The target is an adenylyltransferase/cytidyltransferase family protein from Enterobacterales.

Target sequence: MVEIVGYTSGIFDLFHKGHENYLQLCRQYCDYLIVGVDSDSRTKALKGEGRPIENASIRMKHVKEHCDLVFEKLYPSRIYFEMFKPAILFRSFDGGKPIIHSDLKTLFFPYTVGISTTIIISTGKITNSK

Starting minibinder sequence: MTKEERERAELDAAFEKNFIAIVAFNLPELSEEDRKQFLKELREIFANTPPEDVGKEKMKLFRRAHKKADRIKAEMEQ

In silico complex, binder last:
């Protein structure tokens, strides 16, 4: 039986129920979930001074409870795609344009799960539920 | 040494170091020697395994590493 390796990444600062729900959704679509947690420097570059509130080690400790392998993401995802060779990529959807890095199958989940029922599957298409 | 060769070597070194650190965080029970062996075997899978089988062989390797870490933890707690 072929086991499906899934990959996602994010900041996961101040880990909360929304983060937990997102990772639980990812786990429904793969057999082994690998999660990259943005380093402190990557987070500061993305969110500005004052972020992250919790350092990467603390954030990873929380994320580890909801995946099979967690890592501190120091580089763009393409480096880790070569390392882990995942079969599926998970991304959150916030209304922006999706960035597709490779031929990887990509599933997009709503950023705010409680107000959106949309799951977007990228095989070159974006689909909304009504 | 050419610029391209230097950049490739830097990427390979960063890749290996980062991967060793990832395994150390997730499987702290494994020794440094075990972690280096895990990386070596992973590289061998990518080099020697038909593309359609890489996923299966990679998962077998990851599960063996987790099982070894569990065994070591159980022995330490006796």
């Amino acid at each position: 039986m072929v086991e499906i390796v899934g990959y996602t990444s994010g900041i996961f600062d101040l880990f909360h129920k929304g983060h937990e729900n997102y990772l639980q959704l990812c786990r429904q679509y793969c057999d082994y979930l690998i999660v990259g947690v943005d380093s402190d420097s990557r987070t500061k570059a993305l969110k500005g001074e004052g972020r992250p509130i919790e350092n990467a080690s603390i954030r990873m400790k929380h994320v580890k409870e909801h995946c099979d392998l967690v890592f501190e993401k120091l580089y763009p995802s393409r480096i880790y795609f070569e390392m882990f060779k995942p079969a599926i990529l998970f991304r959150s959807f916030d209304g922006g344009k999706p960035i597709i890095h490779s031929d990887l199958k990509t599933l997009f989940f709503p950023y705010t799960v409680g107000i959106s029922t949309t799951i977007i599957i990228s095989t070159g298409k974006i689909t909304n539920s009504k | 040494m050419t610029k391209e060769e230097r950049e490739r070597a830097e990427l390979d070194a960063a890749f290996e170091k980062n991967f060793i650190a990832i395994v150390a965080f997730n499987l702290p029970e494994l020794s440094e020697e075990d972690r280096k062996q895990f990386l070596k075997e992973l590289r061998e899978i990518f080099a020697n395994t038909p593309p359609e089988d890489v996923g299966k062989e990679k998962m077998k390797l990851f599960r063996r590493a987790h099982k070894k870490a569990d065994r070591i933890k159980a022995e330490m707690e006796q």

All structures and changes in binding described here are predictions, not measurements.

Trial 1. Does L27→F make the binder bind the target better?

Prediction: Yes, modelled binding goes up. L27, in a binder loop, has no lasting contact with the target, whereas phenylalanine rests against target L69. The ring probably reaches a hydrophobic surface that leucine misses. Binder M59 and R63 also gain contacts with target I34 and Y32, respectively. This variant becomes the working design, the base for further replacements.

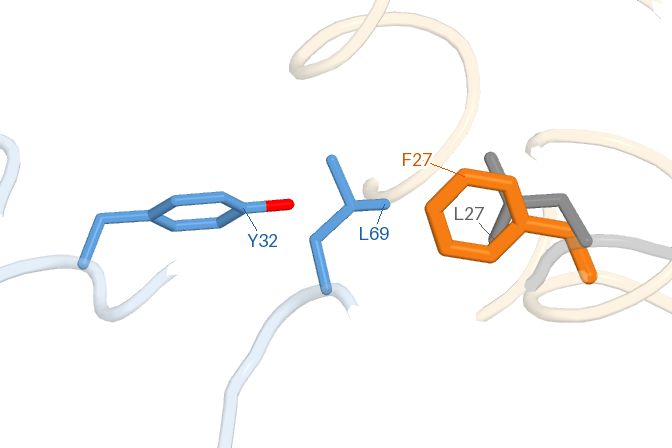
L27→F near target Y32 and L69, with the old side chain gray, the new one orange and target residues blue. Here and below, any dashes link polar atoms that lie close in one sampled model; the text goes by what most predictions agree on, which may be fewer bonds.

Trial 2. If N18→V were adopted, would it be worth keeping?

Prediction: Yes, computed binding improves greatly. In binder helix 1, asparagine only grazes target L74 and Y75, while valine settles against target M83. A nonpolar side chain likely suits that methionine better than an amide, which is costly to bury. Binder K58 and H66 also gain hydrogen bonds to the target backbone at M83 and D68. V18 joins the working design.

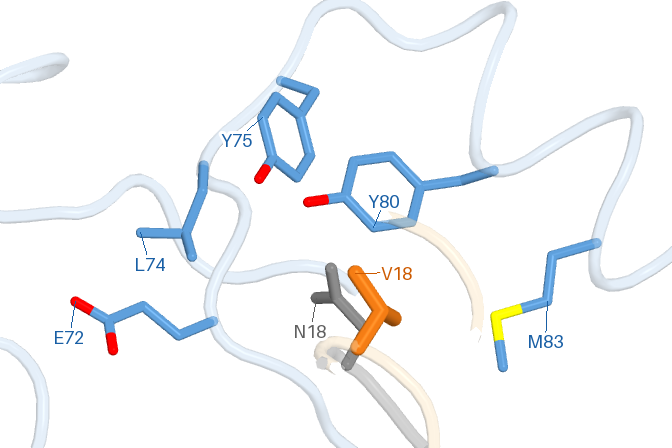
N18→V with target L74, Y75, Y80 and M83.

Trial 3. Should F15→V with I22→V be a priority when choosing binders to make?

Prediction: There is no particular reason; predicted binding is about the same. Both helix 1 side chains shrink but stay hydrophobic. Position 15 keeps target M83 and adds E82, while position 22 keeps target L69 and loses F71. Binder R8 gains a salt bridge to target E82, so gains and losses may cancel. Neither replacement is kept.

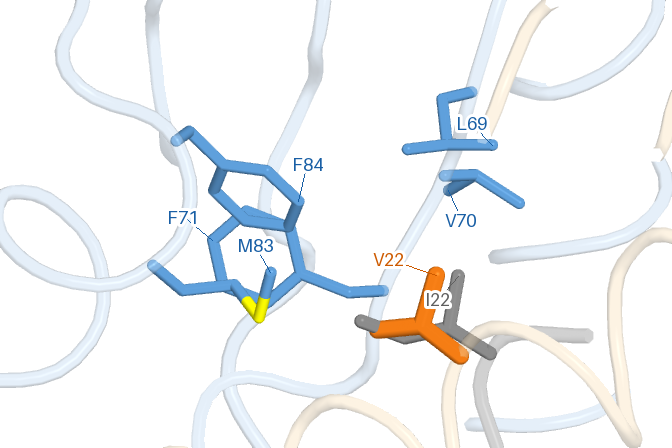
I22→V with target L69, F71 and F84.

Trial 4. Does I22→L improve binding?

Prediction: No, the binder is expected to bind far worse. Leucine retains isoleucine's contacts with target L69 and F71 and adds F84, while binder H66 loses its hydrogen bond to the backbone of target D68. The two side chains are equal in size, so shape is the likely issue: this site may prefer a branch next to the backbone, as in isoleucine and valine. I22 stays.

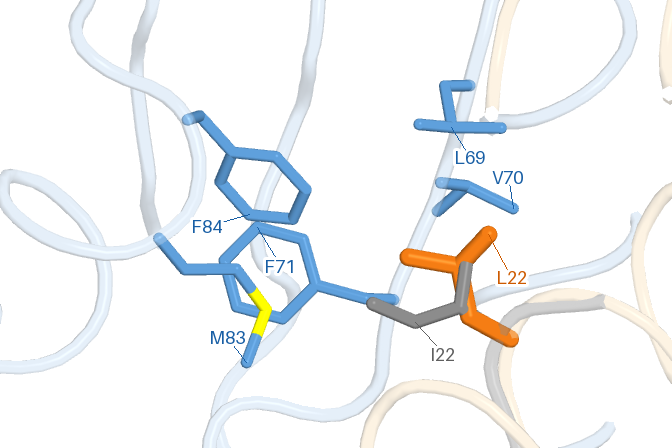
I22→L among target L69, F71 and F84.

Trial 5. Would F15→V together with I22→M be worth keeping?

Prediction: No, modelled binding declines sharply. V15 still touches target M83, and M22 extends beyond target L69 and F71 to M83 and F84. This variant differs from trial 3 only at position 22, which points to methionine as the cause. Its long, unbranched chain may fit poorly despite touching more residues. The working design is unchanged.

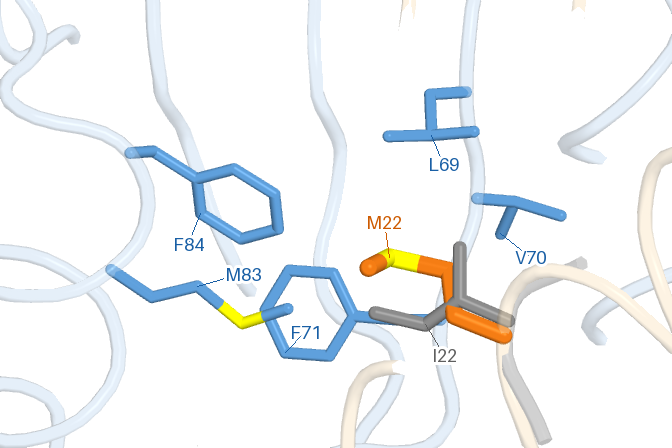
I22→M with target L69, F71, M83 and F84.

Trial 6. Does the pairing of F25→V and G55→E deserve priority?

Prediction: No, computed binding falls steeply. In helix 1, F25 lies across target M60, K61, K64 and V70; valine offers only a hydrogen bond from its backbone to K64. In helix 3, E55 leans on target K85, which glycine hardly reached. Binder N26 loses its hydrogen bond to target K64, and binder F27 leaves target L69. The lost packing is a plausible cause, though the replacements are not tested separately. Both are dropped.

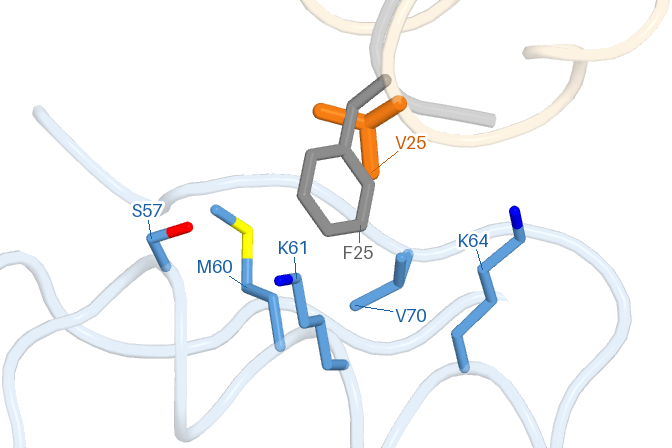
F25→V beside target M60, K61, K64 and V70.

Trial 7. Does F62→L help the binder hold the target?

Prediction: Yes, predicted binding goes up. In helix 3, phenylalanine touches target L69 and F84, and leucine touches only F84. The hydrogen bonds from binder K58 and H66 to the target backbone also disappear, so the contacts do not explain the gain. Perhaps the smaller side chain fits more easily. L62 enters the working design.

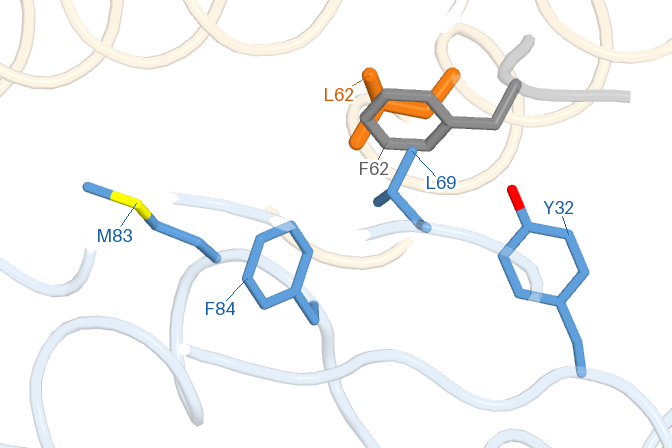
F62→L near target Y32, L69, M83 and F84.

Trial 8. If F25→D were adopted, would it be worth keeping?

Prediction: No, modelled binding declines. Aspartate still meets target M60, and its backbone hydrogen-bonds to target K64, but the ring's contacts with target K61 and V70 are gone. Despite the nearby lysines, a short, charged side chain seems a poor cover for this partly hydrophobic patch. F25 stays.

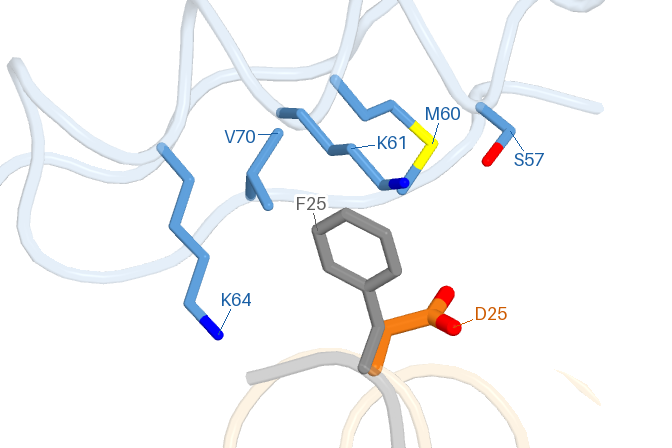
F25→D with target M60, K61, K64 and V70.

Trial 9. Should R63→I be prioritized?

Prediction: There is little reason to; expected binding is essentially unchanged. Isoleucine at this helix 3 position keeps arginine's contact with target Y32 but gives up the salt bridge to target E3. That charge pair may contribute little, as is common when water competes for both partners. The working design retains R63.

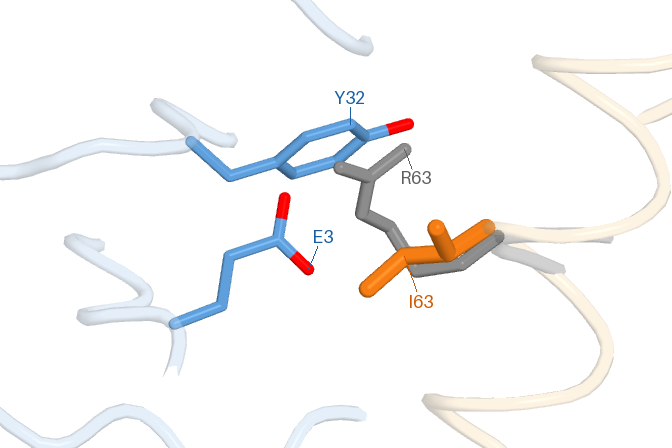
R63→I beside target E3 and Y32.

Trial 10. Do F25→M and K58→R together improve binding?

Prediction: No, computed binding is far worse. M25 holds on to target M60 but loses K61 and V70. In helix 3, R58 hydrogen-bonds to the backbone of target E82, where lysine only brushed target M83. The losses at position 25 resemble those with aspartate, but arginine could share the blame. Neither is carried forward.

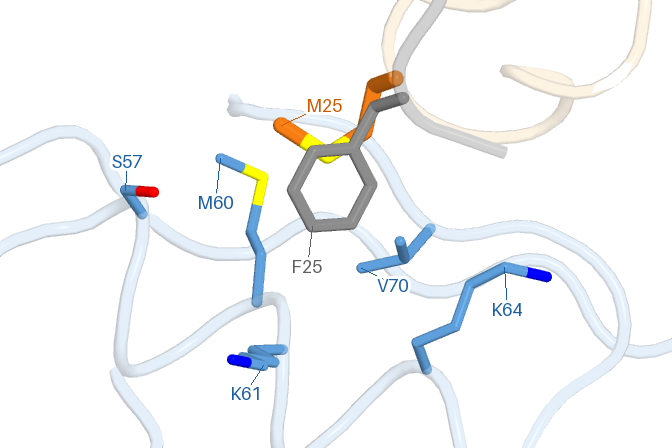
F25→M near target M60, K61 and V70.

Trial 11. Would K56→D be worth keeping for binding purposes?

Prediction: Not especially; predicted binding barely changes. Lysine and aspartate at this helix 3 position both just skim target K85, probably too loosely for the charge reversal to matter. Binder L62 picks up a contact with target L69, to no evident benefit. K56 stays.

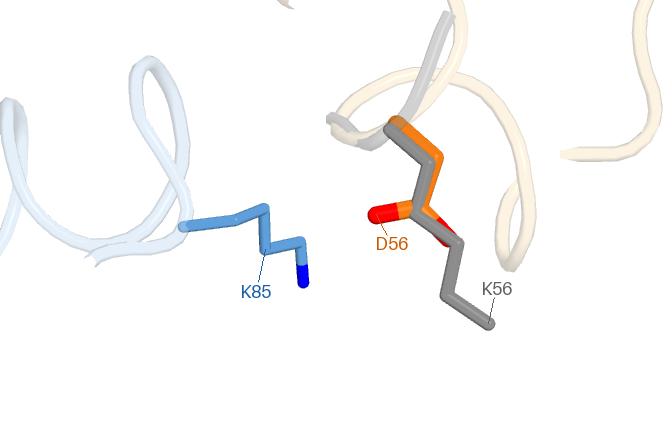
K56→D with target K85.

Trial 12. Should a binder with V18→I and K58→I be prioritized?

Prediction: Yes, modelled binding rises. I18 keeps valine's contacts with target Y80 and M83 and also reaches Y75. I58 sits against target M83, which lysine scarcely met, and binder F15 gains contacts with target I79 and E82. Fuller hydrophobic cover around M83 is a likely reason, though neither replacement can be credited alone. Both join the working design.

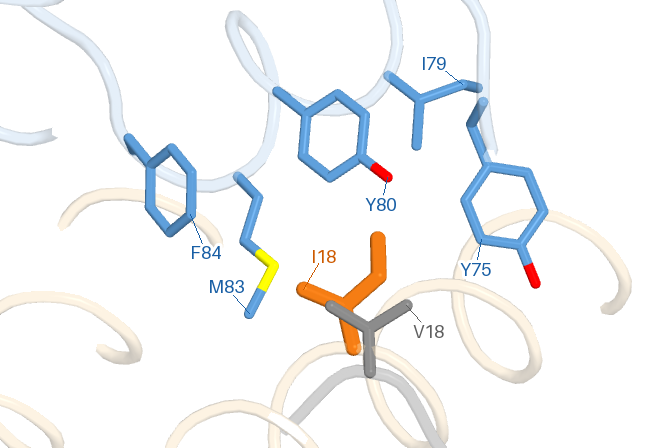
V18→I among target Y75, I79, Y80 and M83.

Trial 13. Does F27→I make the binder bind better?

Prediction: No, it is expected to bind worse. The loop residue loses target L69 and finds no stable partner, and binder H66 loses contact with target D68. Isoleucine thus behaves like the original leucine, suggesting that this position needs the ring's reach as well as its hydrophobicity. F27 stays.

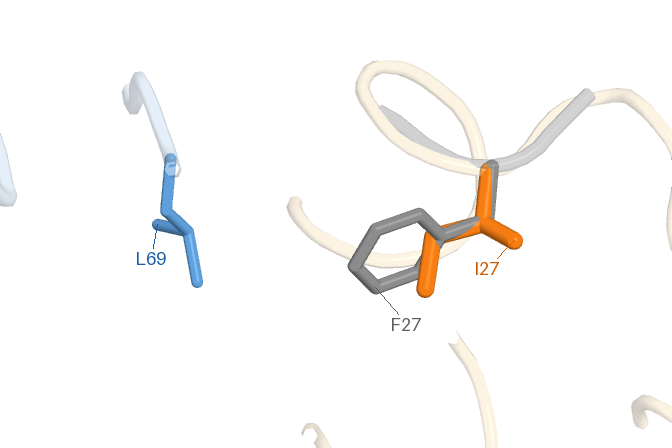
F27→I with target L69.

Trial 14. If F25→Y were adopted, would it be worth keeping?

Prediction: Not especially; computed binding hardly moves. Tyrosine preserves the contacts with target M60, K64 and V70, and trades packing against target K61 for a hydrogen bond to its backbone. The ring appears to do the same job, and the new bond may only repay the cost of leaving water. The working design keeps F25.

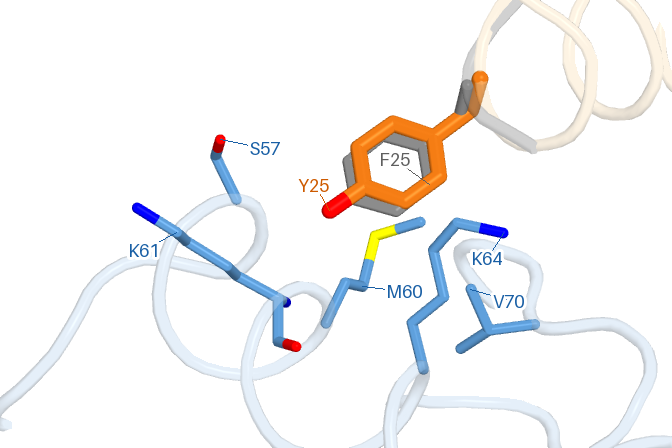
F25→Y beside target M60, K61, K64 and V70.

Trial 15. Should I22→F with R63→F be a priority?

Prediction: No, predicted binding falls a long way. F22 adds target I34 to the L69, F71 and F84 that isoleucine now touches. F63 stays against target Y32 but cannot form the salt bridge to target E3. Losing that bridge cost little in trial 9, so crowding at position 22 is the likelier cause, although this pair does not isolate it. Both are set aside.

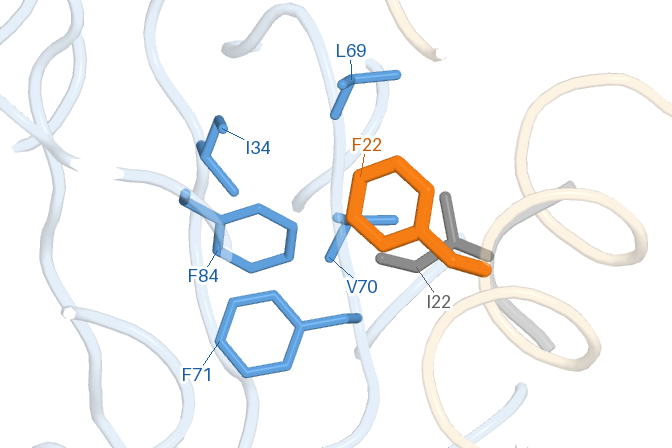
I22→F among target I34, L69, F71 and F84.

Trial 16. Does F25→R strengthen binding?

Prediction: No, modelled binding stays about the same. Arginine loses the ring's contacts with target K61 and K64 but keeps M60 and V70, and it both touches and hydrogen-bonds to target S57. Its long hydrocarbon stem probably stands in for the ring while its charged tip finds a polar partner. It is not adopted.

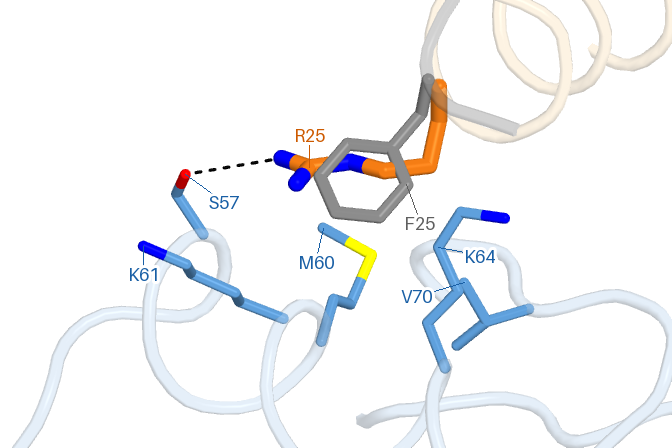
F25→R near target S57, M60 and V70.

Trial 17. Would I58→Y and L62→Y be worth keeping together?

Prediction: No, expected binding declines. Y58 meets target M83 as isoleucine did, and Y62 touches target L69 as well as F84, but binder F19 loses contact with target M83. Two bulky rings on helix 3 may crowd the interface, in keeping with trial 7, though their separate effects are unknown. I58 and L62 stay.

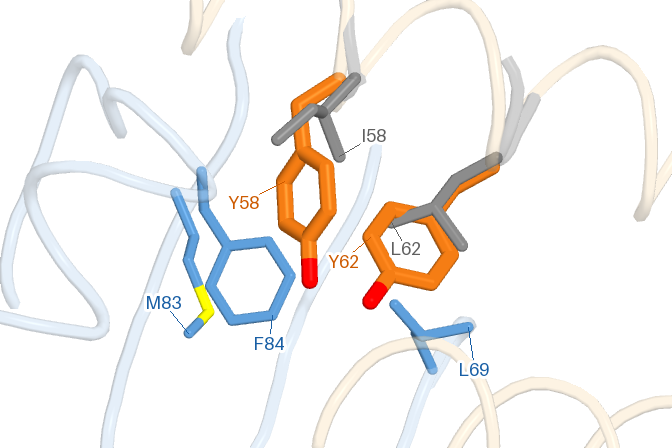
I58→Y and L62→Y with target L69, M83 and F84.

Trial 18. Does F25→L deserve priority?

Prediction: Not particularly; computed binding is much the same. Leucine no longer lies against target K61 and K64, though its backbone hydrogen-bonds to K64, and it still covers target M60 and V70. An aromatic ring seems dispensable as long as those two are covered. F25 remains in the working design.

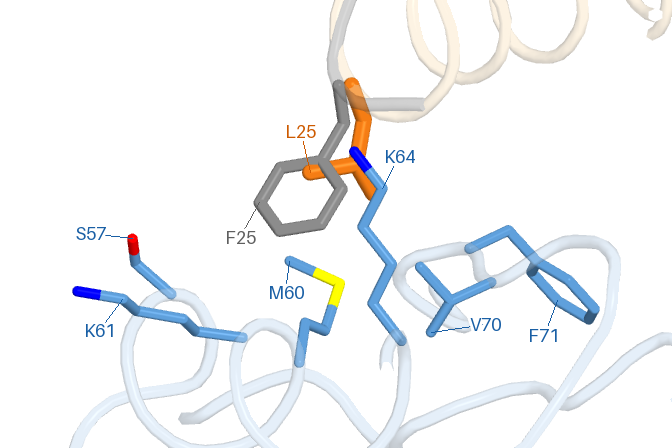
F25→L with target M60, K64 and V70.

Trial 19. Does F15→K make the binder bind the target better?

Prediction: No, predicted binding stays about level. Lysine keeps the ring's contacts with target I79 and M83 and turns the one with target E82 into a salt bridge. Binder I18 gains target I79 while binder F19 loses target M83, and these exchanges may balance. F15 stays.

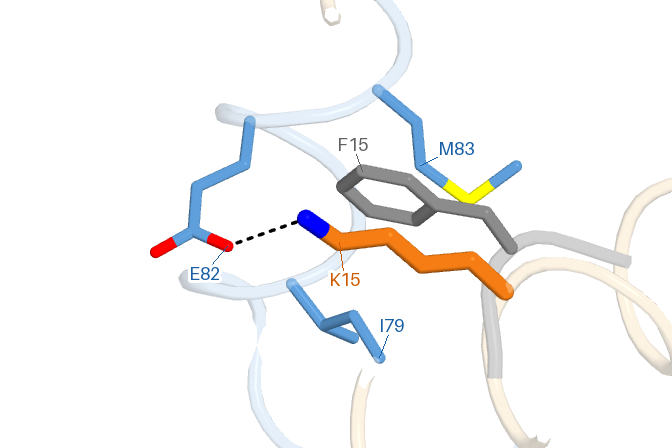
F15→K beside target I79, E82 and M83.

The best design overall is the working design from trial 12. It differs from the start by N18→I, L27→F, K58→I and F62→L, and is predicted to bind far better, with a confidently modelled interface.

Final sequence: MTKEERERAELDAAFEKIFIAIVAFNFPELSEEDRKQFLKELREIFANTPPEDVGKEIMKLLRRAHKKADRIKAEMEQ

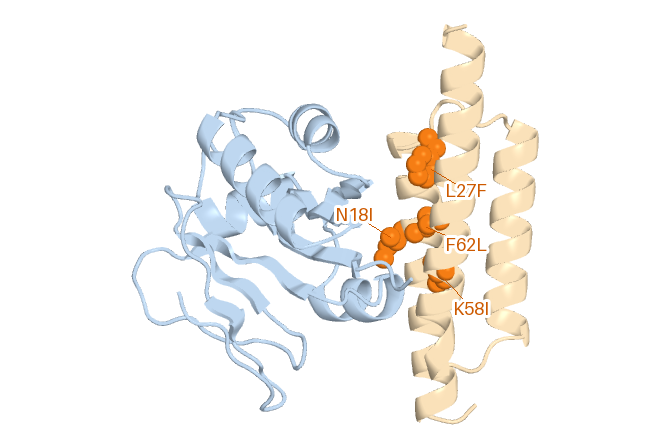
The final complex, with the target pale blue, the binder pale orange and side chains that differ from the start as orange spheres.

The predictions favor a binder that covers the target's hydrophobic surface around L69, F71, M83 and F84 with side chains of the right shape. On binder helix 1, that means valine or isoleucine at position 18, against target M83, and isoleucine at position 22, where valine is tolerated alongside F15→V. Binder position 25 does best when it reaches both target M60 and V70, as phenylalanine, tyrosine, leucine and arginine all do. In the loop, the predictions favor phenylalanine at position 27, against target L69. On helix 3 they favor leucine at 62 and, in combination with I18, isoleucine at 58. Binder N26, M59 and H66 also carry contacts in the model, but their preferences are untested.

The predictions argue against leucine or methionine at binder position 22, and probably phenylalanine too. They also disfavor asparagine at 18, side chains at 25 that lose target V70, leucine or isoleucine at 27, and probably aromatic rings at 62. The charge changes tried at 15, 56 and 63 make little predicted difference, and touching more target residues does not by itself improve modelled binding.